# Fitting a helical minibinder to RsfS

This site on the ribosomal silencing factor RsfS posed a mixed chemical problem: aromatic and aliphatic side chains lay among charged residues and polar loops. A partner had to cover the greasy surface without stranding polar groups away from water.

The target sequence: MKLLKTIVSAIDDGKAEDIKVLDMNNVSPLVDYMVLATGRSDRQVQALVTRVKKAVTENGFDIKHIEGNQMNLWVLVDCKDIIVHVFQEDERVKYNLESLWADVPRLQVDDILE

The starting 63-residue minibinder: QSLEEEEFELIEEIQKVAKGNSKIQFKILEKLTELAGANSPKKKVEILKELLEELEEIKKAQQ

All structures and binding outcomes here were computed, not measured in an assay. Each design was compared with the baseline, the best design up to that point. Replacements always refer to the binder.

## F to L at position 26, A to M at position 36

In this variant, the predicted interaction was greatly weakened. On binder helix 2, leucine kept target S28 but lost P29, while methionine extended beyond alanine's partner, target W74, to E67, V75 and L76. Binder Q15 and L32 each lost contact with part of the site, so the added bulk may have disturbed the seating. Neither replacement was kept.

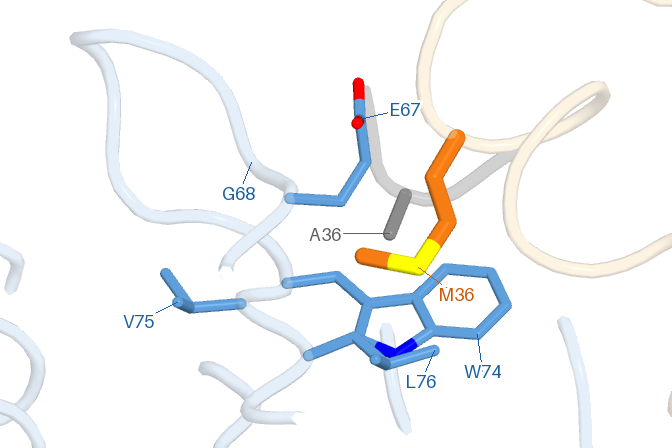
A to M at position 36 near target E67, W74 and L76, with the old side chain gray, the new orange and the target blue. Only one of the repeated predictions is pictured each time, with dashes for its possible hydrogen bonds; the text goes by what most predictions agree on, which may be fewer bonds.

## T to N at position 33, K to F at position 44

The binder was now predicted to bind far less readily, and the baseline stood. Asparagine only grazed target H65 and E67, where threonine had rested. On helix 3, phenylalanine traded a salt bridge to target E91 for contact with W74 and Y95. The pose shifted, loosening helix 1 from target K94.

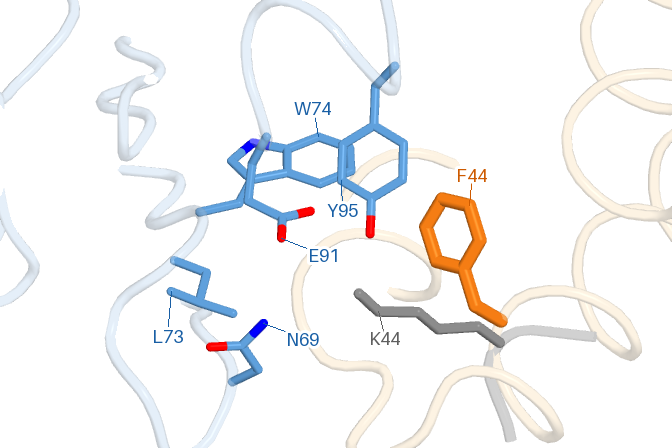
K to F at position 44, with target W74, E91 and Y95.

## F to T at position 26, L to R at position 32

This design behaved as a severely compromised binder in the prediction and was dropped. It could not be placed reliably. Binder L32 had sat among target W74, H85, L97 and W101, probably a costly place to bury a charge, although the lost ring at position 26 may also have mattered.

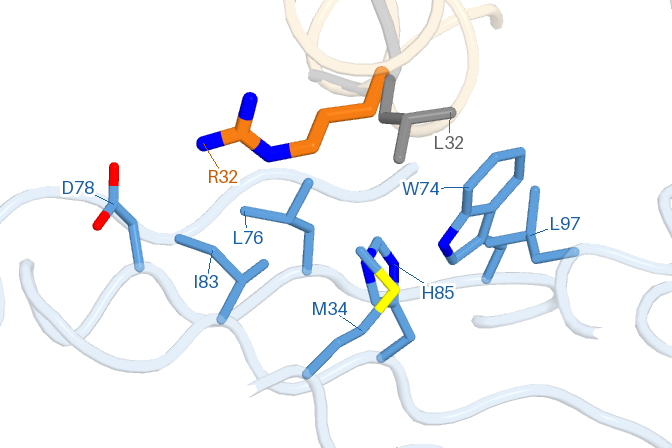
L to R at position 32, with target W74, H85 and L97.

## L to N at position 32, A to Y at position 36

The modelled interaction was greatly weakened, with no dependable binding arrangement, and the baseline remained. Both original side chains had touched target W74. A polar amide in that largely hydrophobic patch, or a large ring in alanine's space, could have spoiled the fit.

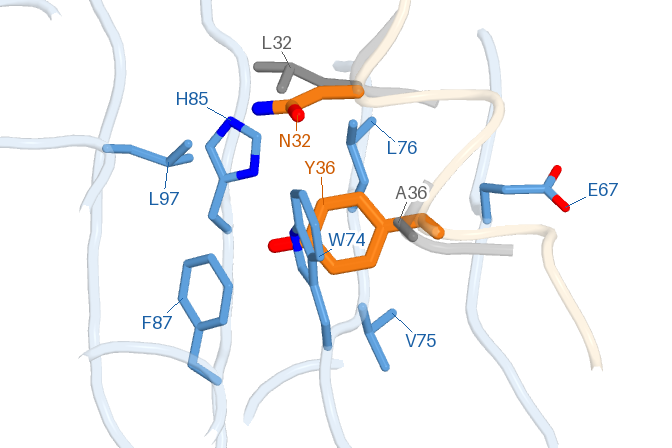
L to N at position 32 and A to Y at position 36, overlaid on the earlier pose near target W74, L76 and H85.

## S to K at position 22

With this replacement, the binder was predicted to bind more readily, and it became the baseline. Serine, on helix 2, had lacked a steady partner, whereas lysine lay against target loop residue N26, presumably thanks to its length. Binder I28 also gained target W101, while binder F8 left target K94.

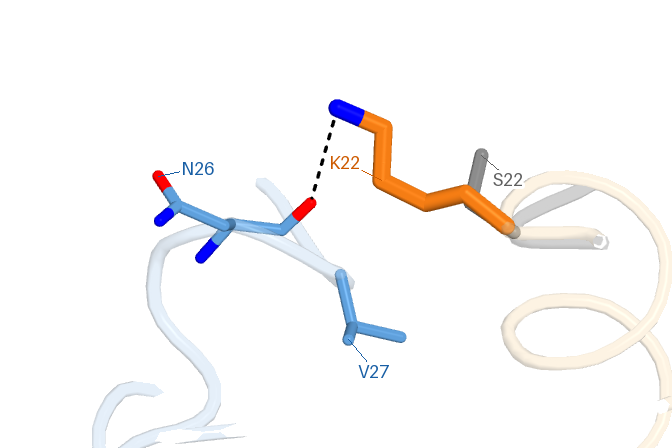
S to K at position 22, with target N26 and V27.

## I to V at position 28

The variant was computed to be about equivalent to the baseline and was not adopted. Valine retained isoleucine's contacts with target L100 and W101, suggesting that the extra carbon contributed little on this part of helix 2.

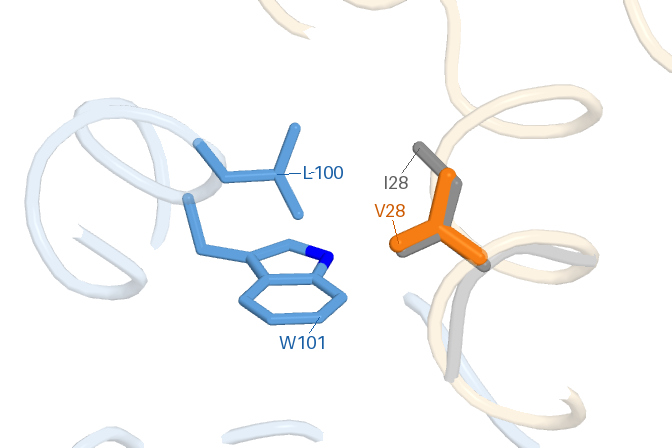
I to V at position 28, with target L100 and W101.

## E to D at position 7, A to M at position 36

Here the predicted interaction was greatly weakened, and the design, lacking a trustworthy pose, was discarded. On helix 1, binder E7 had formed a salt bridge with target K94 and a hydrogen bond with Y95, which the shorter aspartate might not reach. Methionine may have crowded target W74, or disrupted alanine's backbone hydrogen bond to target N69.

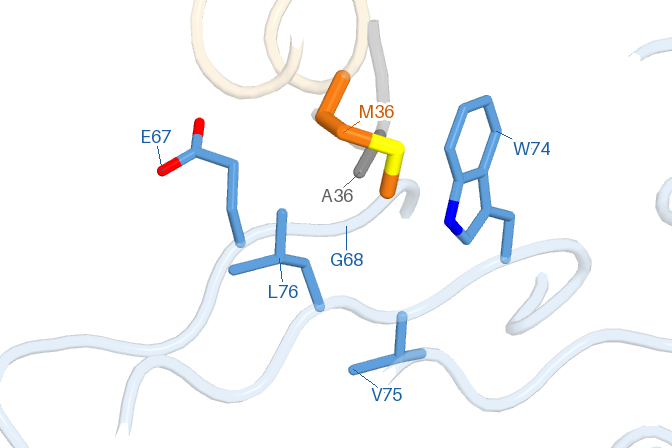
A to M at position 36, with target E67, W74 and L76.

## T to S at position 33, A to P at position 36

The binder was expected to bind much as before, so the baseline was unchanged. Serine merely brushed threonine's partners, target H65 and E67. Proline lost the backbone bond to target N69 but kept W74 and added E67 and L76. Its compact ring apparently fitted, though gains and losses may have cancelled.

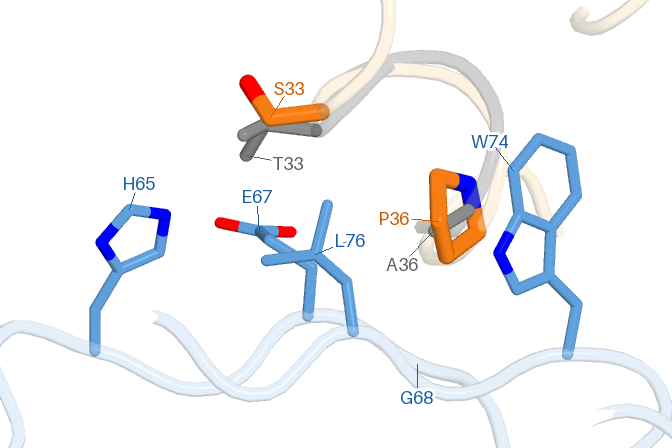
T to S at position 33 and A to P at position 36, with target H65, E67 and W74.

## F to L at position 26, T to S at position 33

This variant was modelled as an improved binder, and both replacements were carried forward. Leucine retained only S28 from the target's V27, S28 and P29 loop segment, and serine kept target E67 but lost H65. These sparser contacts did not explain the gain. Still, leucine's success here pointed to methionine as the likelier liability in the first design.

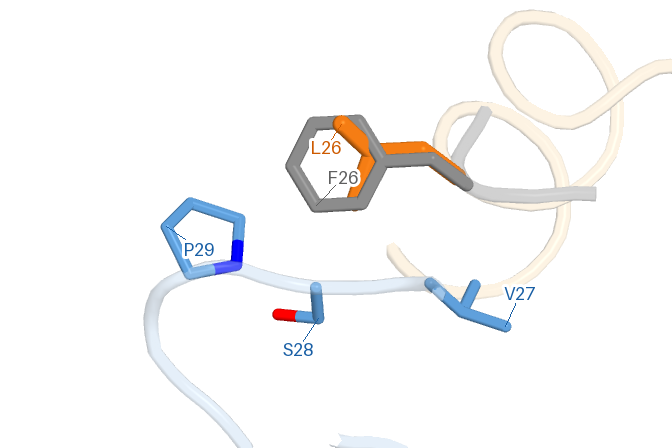
F to L at position 26, with target V27, S28 and P29.

## I to V at position 11, A to H at position 36

In this design, the computed interaction was greatly weakened, and neither replacement survived. No reliable complex emerged. Valine may have covered target K94 and Y95 less fully than isoleucine had, while histidine again put bulk where alanine had met target W74.

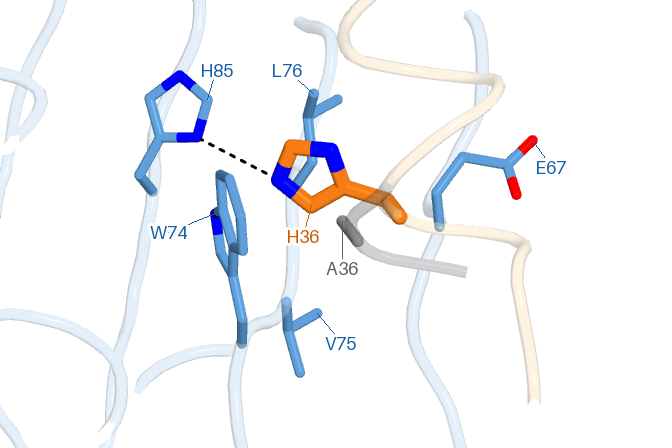
A to H at position 36, with target E67, W74 and L76.

## Q to H at position 15, L to I at position 35

The binder was now predicted to bind more readily, giving a new baseline. On helix 1, glutamine had hydrogen-bonded to target S99 and the backbone of N96 and L100. Histidine instead bonded to the target Y95 backbone and rested against N96 and L100. Isoleucine kept leucine's partners, target W74 and Y95. Either the more rigid ring or the altered branching could have improved the fit.

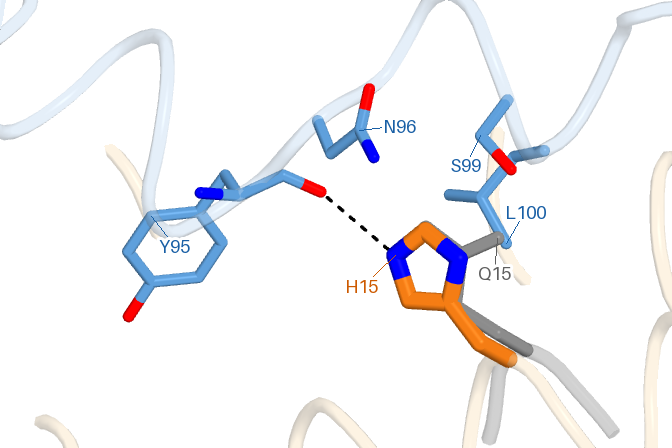
Q to H at position 15, with target Y95, N96 and L100.

## N to D at position 39, K to F at position 44

The variant behaved as a compromised binder in the calculation and was set aside. In the binder loop, aspartate, like asparagine, only skimmed target N69. Phenylalanine reached target Y95 but again forfeited the E91 salt bridge, the more plausible cause of the decline.

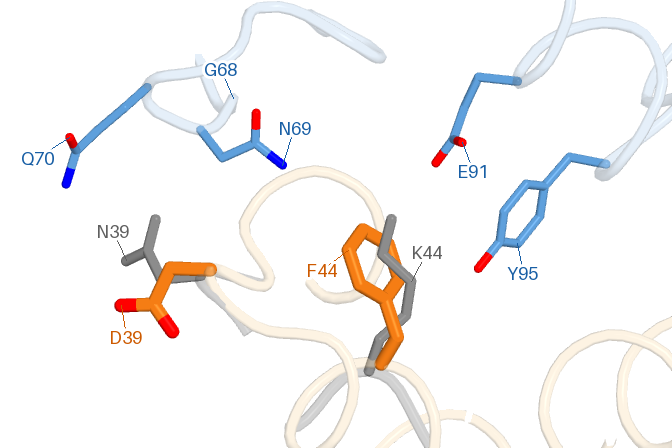
N to D at position 39 and K to F at position 44, with target N69, E91 and Y95.

## H to S at position 15, S to Y at position 33

The predicted interaction was greatly weakened, and the baseline held. Serine lost histidine's bond to the target Y95 backbone and scarcely reached L100. Tyrosine added target H65, I83 and a hydrogen bond to D78, but binder L29 lost target V31. The new contacts either failed to compensate or themselves strained the fit.

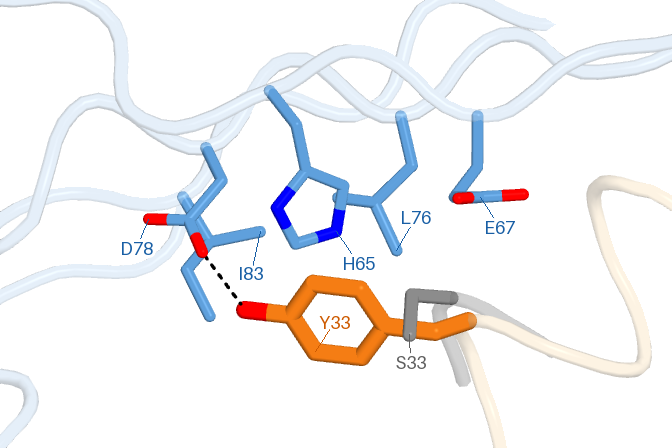
S to Y at position 33, with target H65, D78 and I83.

## L to A at position 32

The trimmed binder was expected to bind less readily and was not kept. Alanine held target W74 but lost H85, L97 and W101, and binder L29 came away from target M24. This single replacement supported the idea that leucine filled a hydrophobic pocket.

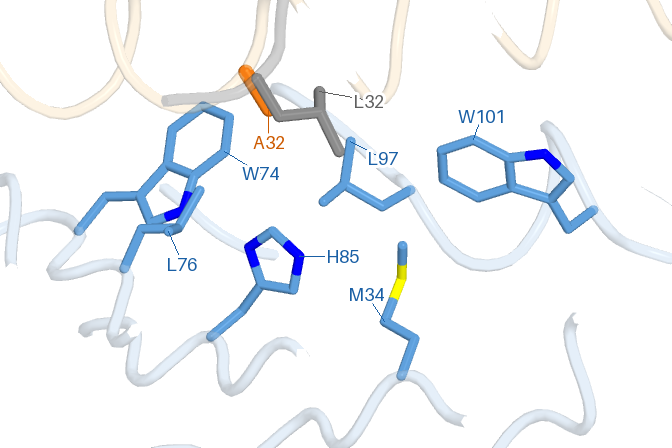
L to A at position 32, with target W74, H85, L97 and W101.

## N to E at position 39

This design was modelled as roughly equivalent to the baseline, which stayed in place. Asparagine had hovered at the edge of target G68, N69 and Q70, and glutamate made no lasting contact. There was apparently little to lose at this loop position.

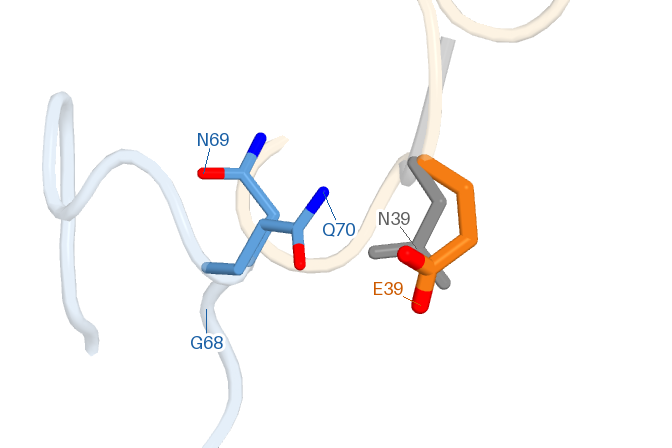
N to E at position 39, with target G68, N69 and Q70.

## E to A at position 7, L to A at position 32

In this variant, the computed interaction was greatly weakened, and the pair was rejected. Position 32 again kept only target W74, while position 7 lost its salt bridge to target K94 and hydrogen bond to Y95. The drop exceeded that from trimming position 32 alone, implying that glutamate helped despite the like charge of target E91 nearby.

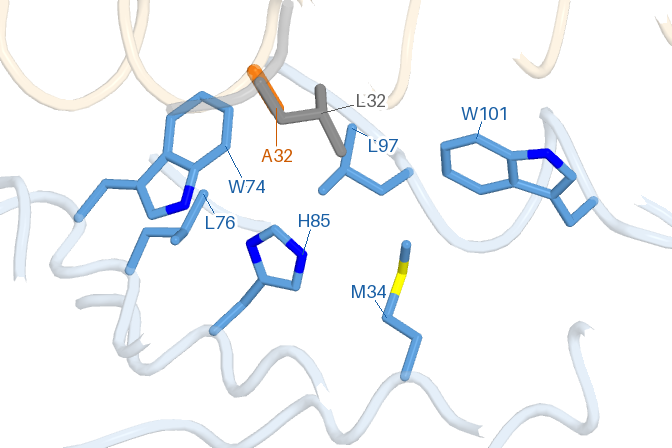
L to A at position 32, with target W74, L97 and W101.

## A to P at position 18, K to H at position 22

The binder was predicted to bind less readily, and neither replacement was retained. Histidine lay against target N26, which lysine by now only grazed, and bonded to its backbone. Proline lost alanine's faint contact with target L100. The contacts did not account for the decline, but proline may have distorted helix 1.

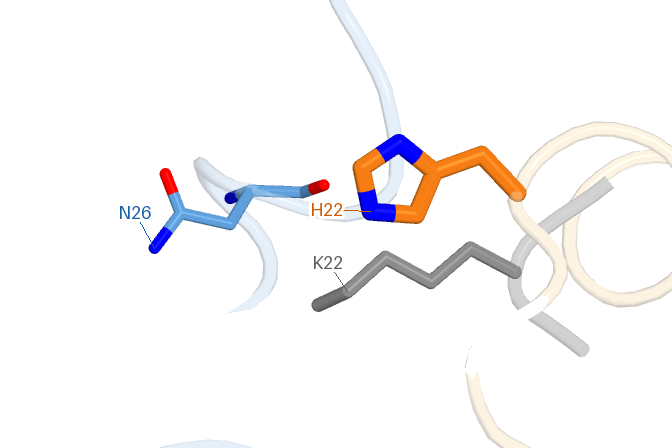
K to H at position 22, with target N26.

## The final design and what RsfS asked of it

The best design, predicted to bind far better than the start, carried Q to H at position 15, S to K at position 22, F to L at position 26, T to S at position 33 and L to I at position 35.

Its sequence: QSLEEEEFELIEEIHKVAKGNKKIQLKILEKLSEIAGANSPKKKVEILKELLEELEEIKKAQQ

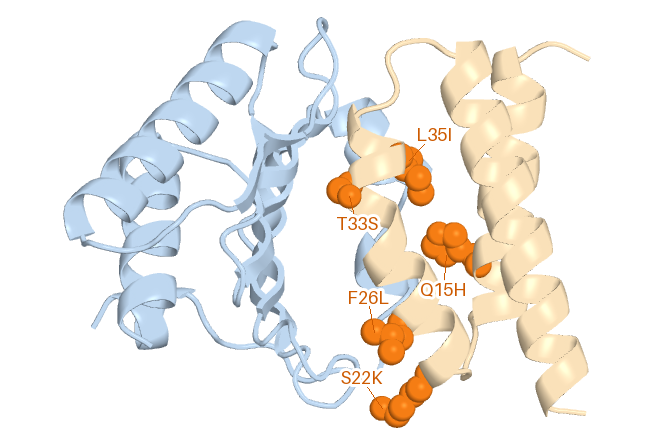
The final complex, with the target pale blue, the binder pale orange and the replaced side chains as orange spheres.

The predictions favored an aliphatic face on binder helix 2. Binder L32 filled the space among target W74, H85, L97 and W101, flanked by binder L29, I35 and either isoleucine or valine at position 28. Polar anchors surrounded this core: binder E7 paired with target K94, binder K44 with target E91, and binder H15 and Q25 bonded to the target backbone. At the rim, lysine was favored over serine at position 22, while binder L26 with S33, and H15 with I35, earned credit only as pairs.

The predictions argued against shrinking position 32 or removing the acid at position 7. On the weaker evidence of paired replacements, they also disfavored polar residues at position 32, phenylalanine at position 44 and bulky residues at position 36, where compact alanine or proline was tolerated.